Designing a minibinder against a bacterial SCP2 domain

The site on this bacterial SCP2 domain-containing protein posed a mixed chemical problem. A binder had to cover a flexible, methionine-rich hydrophobic patch while accommodating the charged side chains and exposed backbone around its rim. Every structure and every effect on binding described here came from computation, not experiment.

Target sequence: MAILFGSQEWVDALKKVLETSQPYKEAAKKWEGDLYIIVEPDASYKNRHVLYLDLWHGECREARVITDENEKSPKYRIFGPFTNMKQILDKKVDPVQSMMTGRIKVKGDMAQIMKMPRAAVELVNCMTGFETVFPD

Starting binder, 64 residues: MLTKKEKTLKRIVRNIKKQAKENGVDISDEEYIEWLKIVFDHYKEPLDEKDIEFLEKIFKEEDQ

Structure prediction before any mutation:
Amino acid sequence: MAILFGSQEWVDALKKVLETSQPYKEAAKKWEGDLYIIVEPDASYKNRHVLYLDLWHGECREARVITDENEKSPKYRIFGPFTNMKQILDKKVDPVQSMMTGRIKVKGDMAQIMKMPRAAVELVNCMTGFETVFPD
Amino acid sequence: MLTKKEKTLKRIVRNIKKQAKENGVDISDEEYIEWLKIVFDHYKEPLDEKDIEFLEKIFKEEDQ
Repeated sequence: MAILFGSQEWVDALKKVLETSQPYKEAAKKWEGDLYIIVEPDASYKNRHVLYLDLWHGECREARVITDENEKSPKYRIFGPFTNMKQILDKKVDPVQSMMTGRIKVKGDMAQIMKMPRAAVELVNCMTGFETVFPD
Repeated sequence: MLTKKEKTLKRIVRNIKKQAKENGVDISDEEYIEWLKIVFDHYKEPLDEKDIEFLEKIFKEEDQ
């Protein structure tokens, strides 16, 4: 069954995949930091999403859709237009290279992300571990 | 004339320096270069000596 992108069900499904992904657990076992993933609208996509992931030592302790951006104070904010995020989801563009070149913006200590490029790739792999449907 | 790889590296250094300044991060150019080596090894496109020399040049130019 396909799950609507940006819904609470979508982040719940992601959390389930993260909980069972040995590649993610191994790649992210030293990672310490919660994050917002912020999907910005663009010409092809009207919605804005703020997705919260509490990532700690290869575990996802919380996964939520956020409507009040002040509710959490995440260590990292990763944001960019839907089109650029979709290219990463489709595995057309590498997530770390996207952040380094500025196609995806990062607020937070980017050097920590650069130390663990495998963790970012495995997170994206987990996002493709279930079927996604997009609005319109 | 810059190659495609050199254009990518220059863009990366510009964004890294901009982000470091905006976030108040005080990390040396040498440390960033070491982490770029890790990332490019992950891509299976390791940085050779010419790439490293180019990065050192561009990091120094972006300090100006």

The binder met the site with two helices. Helix 1 ran past target M100, T101 and M110 and reached the backbone of V106 and G108. Helix 2 covered target V96, M114 and P117, ending beside D94 and Q97. Each variant was made from the template, meaning the best design up to that point. All substitutions were in the binder, and residues numbered 94 or higher belonged to the target.

1. Y43H replaced a helix 2 tyrosine that lay against target D94 and Q97, hydrogen-bonding to D94 and the Q97 backbone. With histidine there, predicted affinity held, and the starting design remained the template. H43 still touched D94 and made a hydrogen bond to Q97, so one polar ring apparently stood in for another.

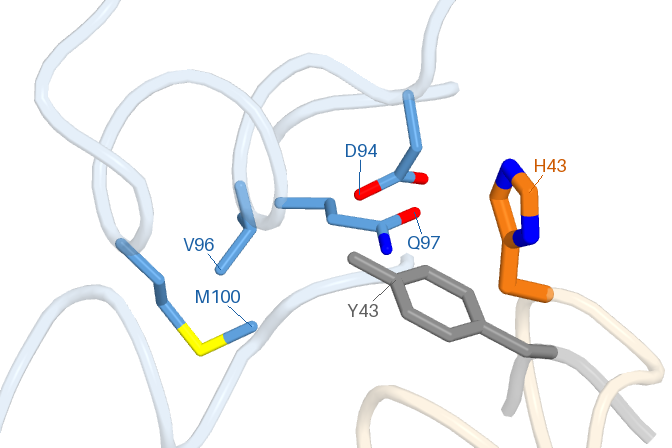
Y43H beside target D94 and Q97, with the old side chain in gray, the new one in orange and target residues in blue. In every panel, a dashed line is a polar contact in that particular model; only those that persist from model to model count as bonds in the text.

2. H42Y changed the neighboring histidine, which rested on target P117 and R118. Binding was expected to be on par with the template's, and the substitution was not kept. The tyrosine also reached V121, but binder Q19 and Y43 lost hydrogen bonds to the target backbone, which may have offset the extra packing.

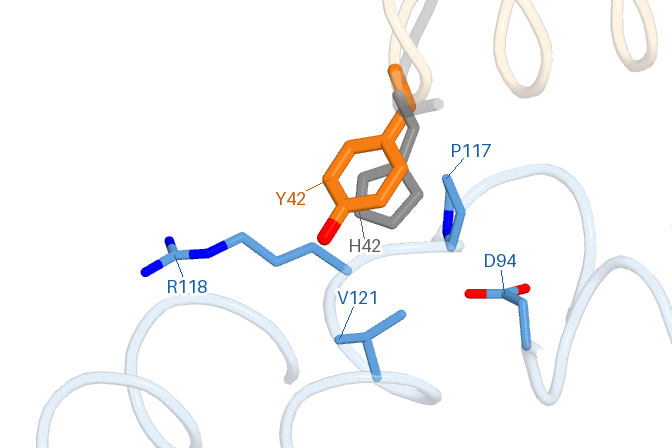
H42Y with target P117, R118 and V121.

3. R11M removed a helix 1 arginine that leaned on target T101 and hydrogen-bonded to its backbone. The substitution was predicted to leave affinity unaltered, and the template stood. Methionine preserved the packing without the hydrogen bond, suggesting that this bond contributed little.

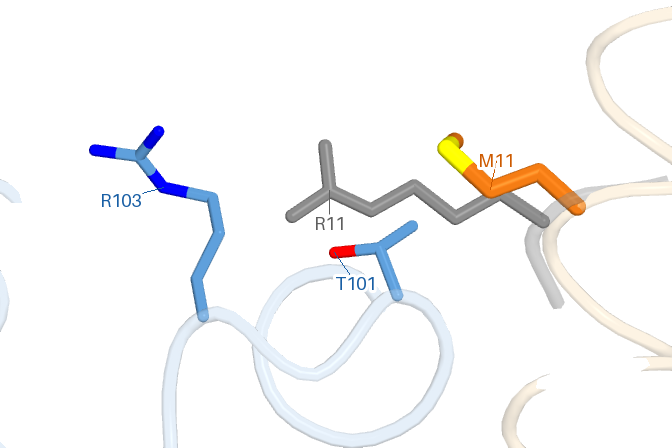
R11M near target T101 and R103.

4. V39Y enlarged a helix 2 valine seated among target V96, M100, M114 and P117. In the model this looked like neither a better nor a worse binder, so valine stayed. The tyrosine kept those partners and added packing and a hydrogen bond with Q97. However, the binder shifted, parting its R11 from T101 and its I12 from M100. Making room for the ring seemed to cost about what it gained.

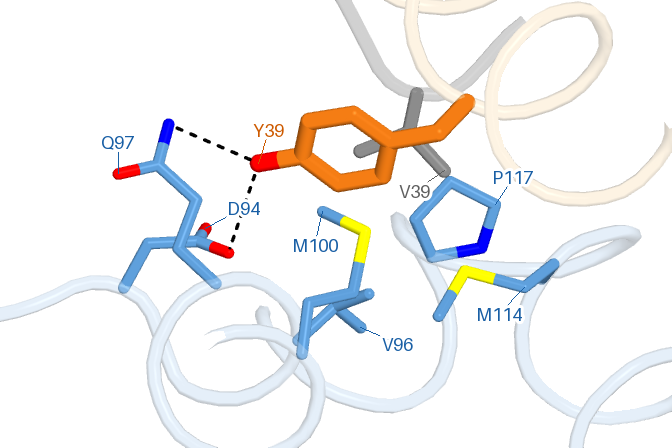
V39Y among target V96, Q97, M100, M114 and P117.

5. T8Y replaced a helix 1 threonine that only grazed target Q97. Predicted affinity rose, and this variant became the template. Y8 hydrogen-bonded to Q97 and lay against T101, probably because it was long enough to span a gap that threonine could not. The gain came even though binder I12 left T101 and Q19 lost its bond to the V106 backbone.

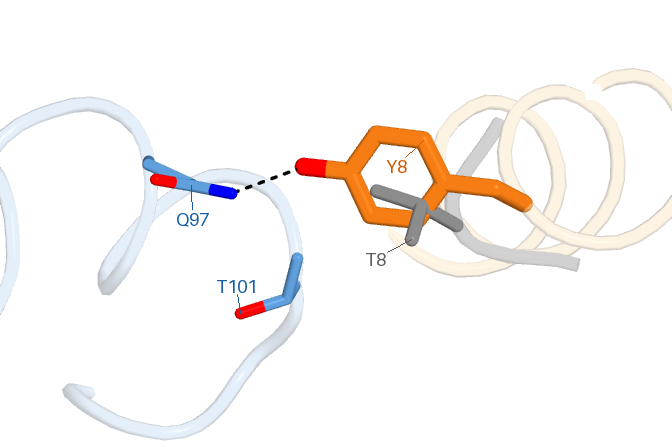
T8Y with target Q97 and T101.

6. W35F trimmed the helix 2 tryptophan lying across target A111, M114 and K115. Binding was expected to be stronger than the template's, and F35 was carried forward. Phenylalanine touched the same residues, while binder I16 gained a contact with M110. The smaller ring may have let the binder settle more snugly onto the methionines.

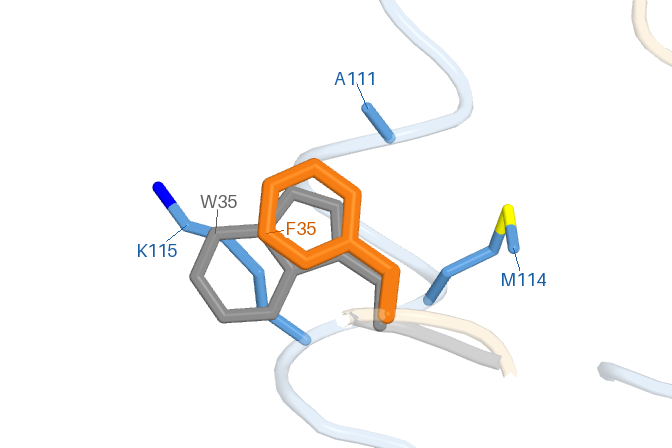
W35F against target A111, M114 and K115.

7. Y32S + I38H changed two helix 2 residues: a tyrosine that brushed target A111 and M114, and an isoleucine resting on P117. The pair was predicted to reduce affinity and was dropped. S32 made no lasting contact, whereas H38 kept P117, touched K115 and hydrogen-bonded to its backbone. Binder K18 also came near the similarly charged target K105. Lost hydrophobic bulk or this repulsion could have been responsible, but neither substitution was tested alone.

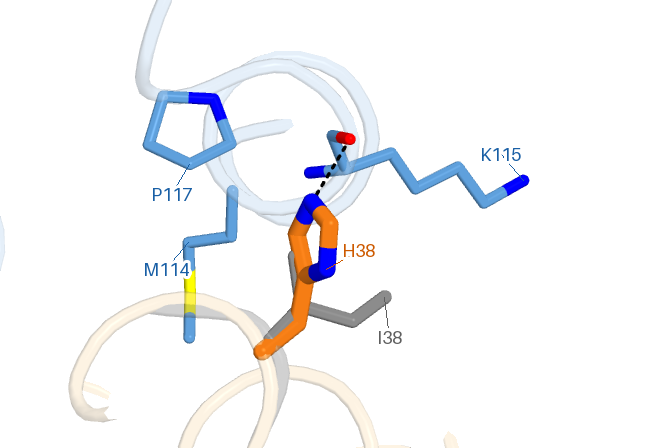
I38H beside target M114, K115 and P117.

8. I16L + H42M altered both helices. In the template, I16 touched target M110 and M114, and H42 touched P117, R118 and V121. The modelled variant looked like a better binder and became the template. L16 now met M100 and M110, M42 lay on P117 and R118, and binder N15 moved its hydrogen bond from the backbone of M99 to that of T101. A better nonpolar fit was a plausible explanation, though the credit belonged to the pair.

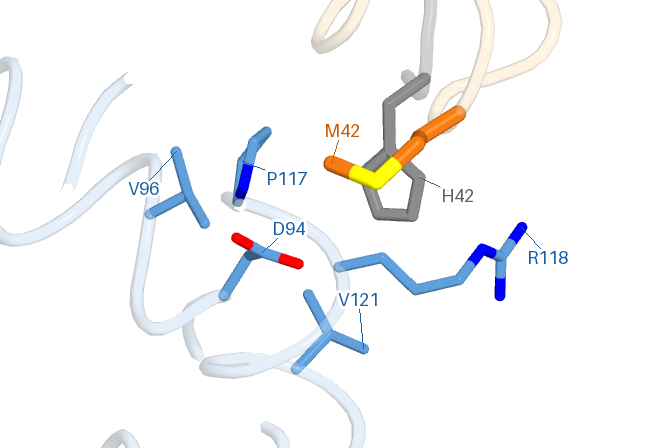
H42M with target P117, R118 and V121.

9. Q19R + V39R introduced two arginines. Q19 had hydrogen-bonded to the backbone of target M99 and V106 while touching K105 and M110, and V39 had sat on V96, M100 and P117. Predicted affinity fell sharply, and the template was retained. The binder adopted a different pose, with R19 against T101 and R39 against Q97. The original arrangement probably could not accommodate a charge in the hydrophobic patch, a longer side chain against the backbone, or both.

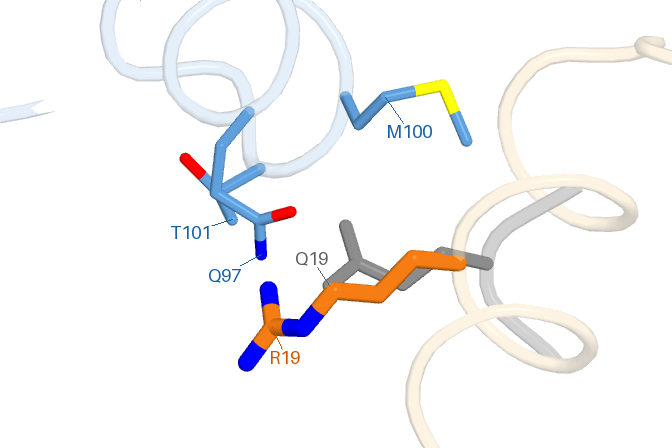
Q19R near target Q97, M100 and T101, with the old binder superposed on the new pose.

10. F35R revisited position 35, where the phenylalanine in the current template's model lay among target V96, M99, M100, M114 and P117. Binding was expected to be stronger, and R35 entered the template. The arginine occupied the earlier site along A111, M114 and K115 and hydrogen-bonded to the A111 backbone, while binder L16 traded M100 for M114. Its aliphatic stem may have suited this edge of the patch well enough to outweigh the nearby positive charge of K115.

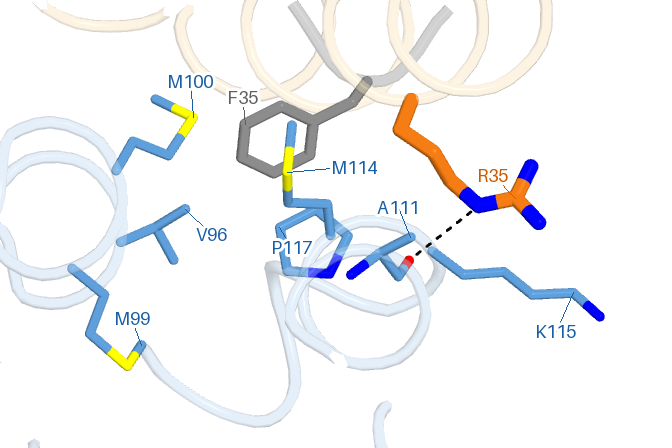
F35R with target M100, A111, M114, K115 and P117.

11. L16F + Y43F replaced the leucine on target M110 and M114 and the tyrosine that hydrogen-bonded to D94 and the Q97 backbone. Together they were predicted to reduce affinity greatly, and neither was kept. Both rings retained their packing partners and added M100, but position 43 lost its hydrogen bonds and binder Q19 switched from the M99 backbone to V106 and G108. Crowding at position 16 or the missing hydroxyl might have contributed, although the contacts did not explain so large a loss.

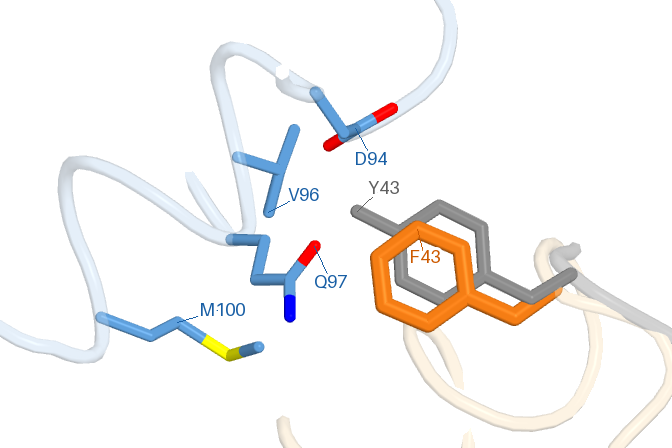
Y43F beside target D94, Q97 and M100.

12. M42Y exchanged the methionine that now covered target P117, R118 and V121. The variant looked no better or worse in the model, and methionine stayed. Tyrosine covered the same residues, although binder Y43 lost its bond to the Q97 backbone. This surface seemed to accept a flexible chain or a ring equally well.

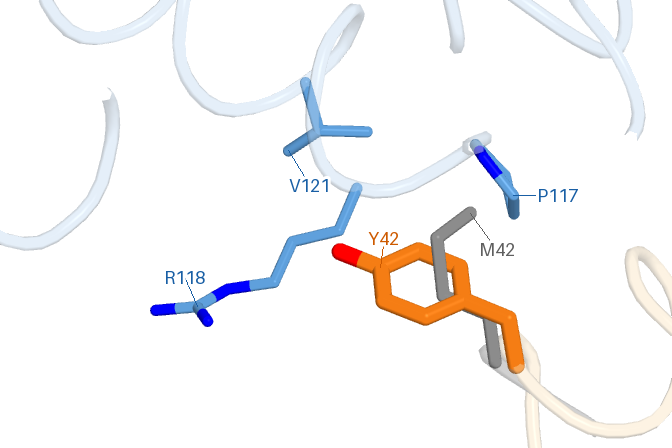
M42Y against target P117, R118 and V121.

13. Q19F removed the glutamine that hydrogen-bonded to the target M99 backbone and touched M110. Predicted affinity dropped steeply, so the template was unchanged. The ring lay against V106, G108, D109 and M110, but the bond to M99 was gone, and binder N23 lost its bond to the V106 backbone and its packing with K107 and G108. Phenylalanine probably covered polar backbone that it could not satisfy while displacing a neighbor that could.

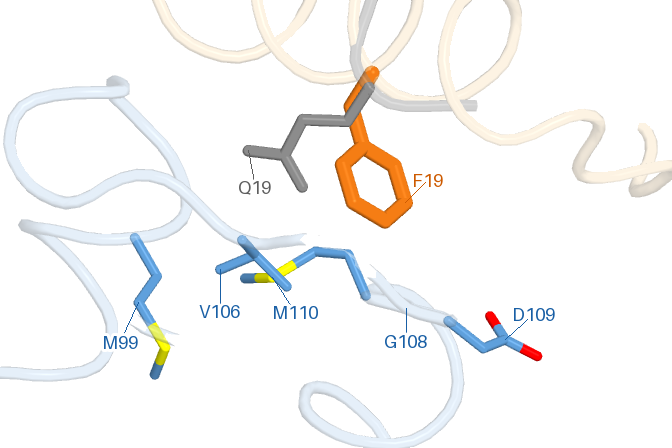
Q19F among target M99, V106, G108, D109 and M110.

14. R35L replaced the arginine that ran along target A111, M114 and K115 and bonded to the A111 backbone. Binding was expected to match the template's, and arginine was retained. Leucine kept the packing while shedding both the hydrogen bond and the like-charge pairing with K115, and binder Q19 changed backbone partners. Either these effects cancelled, or aliphatic packing was what mainly mattered here.

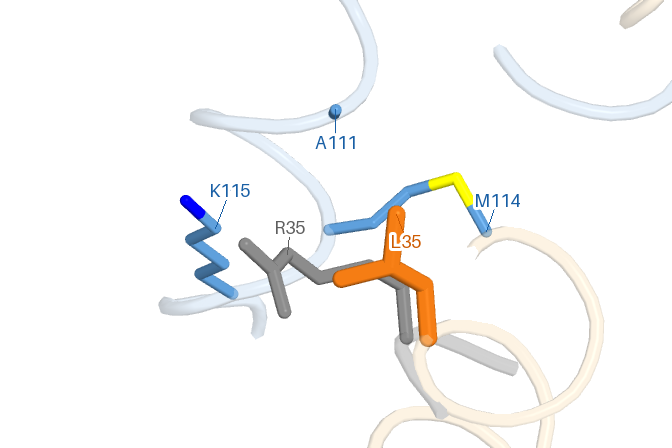
R35L with target A111, M114 and K115.

15. Y43N shortened the tyrosine that packed and hydrogen-bonded at target D94 and Q97. The substitution was predicted not to alter affinity and was not adopted. Asparagine scarcely reached either residue, but binder I12 gained T101, and L16 and L36 gained M100. Closer packing elsewhere may have compensated.

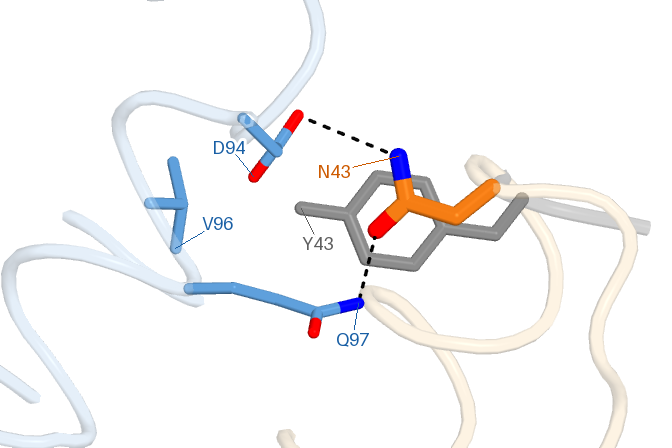
Y43N near target D94, V96 and Q97.

16. Y43L put an aliphatic side chain in place of the same tyrosine at target D94 and Q97. The modelled variant looked about as good as the template, which stayed in place. Leucine touched both residues without hydrogen bonds, while binder I12 and L36 again picked up T101 and M100, respectively. The tyrosine's polar contacts thus appeared dispensable, casting suspicion on L16F in variant 11 without proving it responsible.

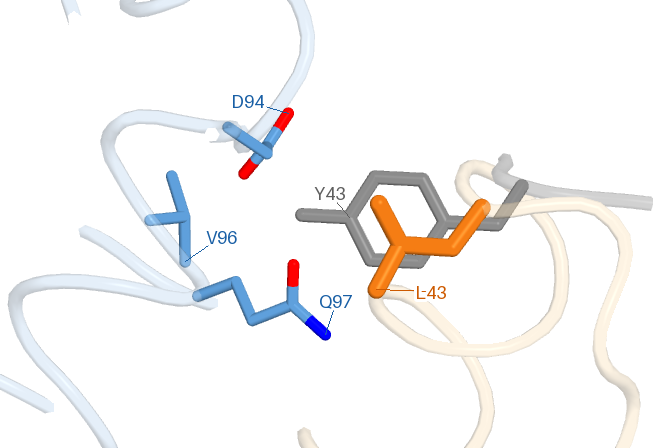
Y43L near target D94, V96 and Q97.

17. R11N + L16E changed the arginine resting on target T101 and the leucine against M110 and M114. With both in the binder, predicted affinity fell a long way, and the pair was discarded. N11 made only glancing contact with T101, as did E16 with M110. A carboxylate facing methionines was the likelier culprit, because removing water from a charge is costly, but the shorter side chain at position 11 could also have mattered.

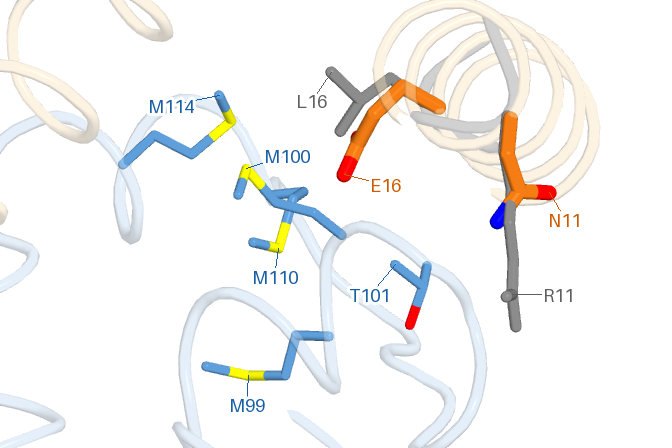
R11N + L16E with target M100, T101, M110 and M114.

The best design was variant 10, which carried T8Y + I16L + W35R + H42M relative to the start. It was predicted to bind far better than the starting design, and its interface was modelled with confidence.

Final binder: MLTKKEKYLKRIVRNLKKQAKENGVDISDEEYIERLKIVFDMYKEPLDEKDIEFLEKIFKEEDQ

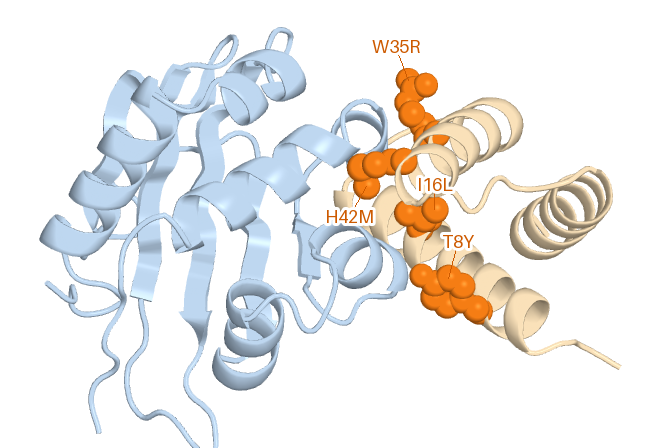
The final complex, with the target in pale blue, the binder in pale orange and the side chains that differ from the start as orange spheres.

Overall, the predictions favored a binder that covered the hydrophobic center with moderately sized aliphatic side chains. Binder I12, L16, L36 and V39 together covered target V96, M100, M110 and M114, and I38 and M42 extended that layer over P117. Around it, the favored design supplied neutral hydrogen-bonding groups: a tyrosine at position 8 long enough to reach target Q97, and the amides of N15, Q19 and N23 against the target backbone at M99, M100, V106 and G108.

At binder position 35, the predictions favored aliphatic packing along target A111, M114 and K115, with arginine and leucine serving about equally. Position 42 accepted methionine or tyrosine, position 11 tolerated methionine, and position 43 tolerated histidine, asparagine or leucine despite its tyrosine's conspicuous hydrogen bonds. The clearest thing to avoid was phenylalanine in place of the amide at position 19. Charge at positions 16, 19 or 39 and an aromatic ring at 16 also accompanied large predicted losses, although each was seen only alongside a second substitution.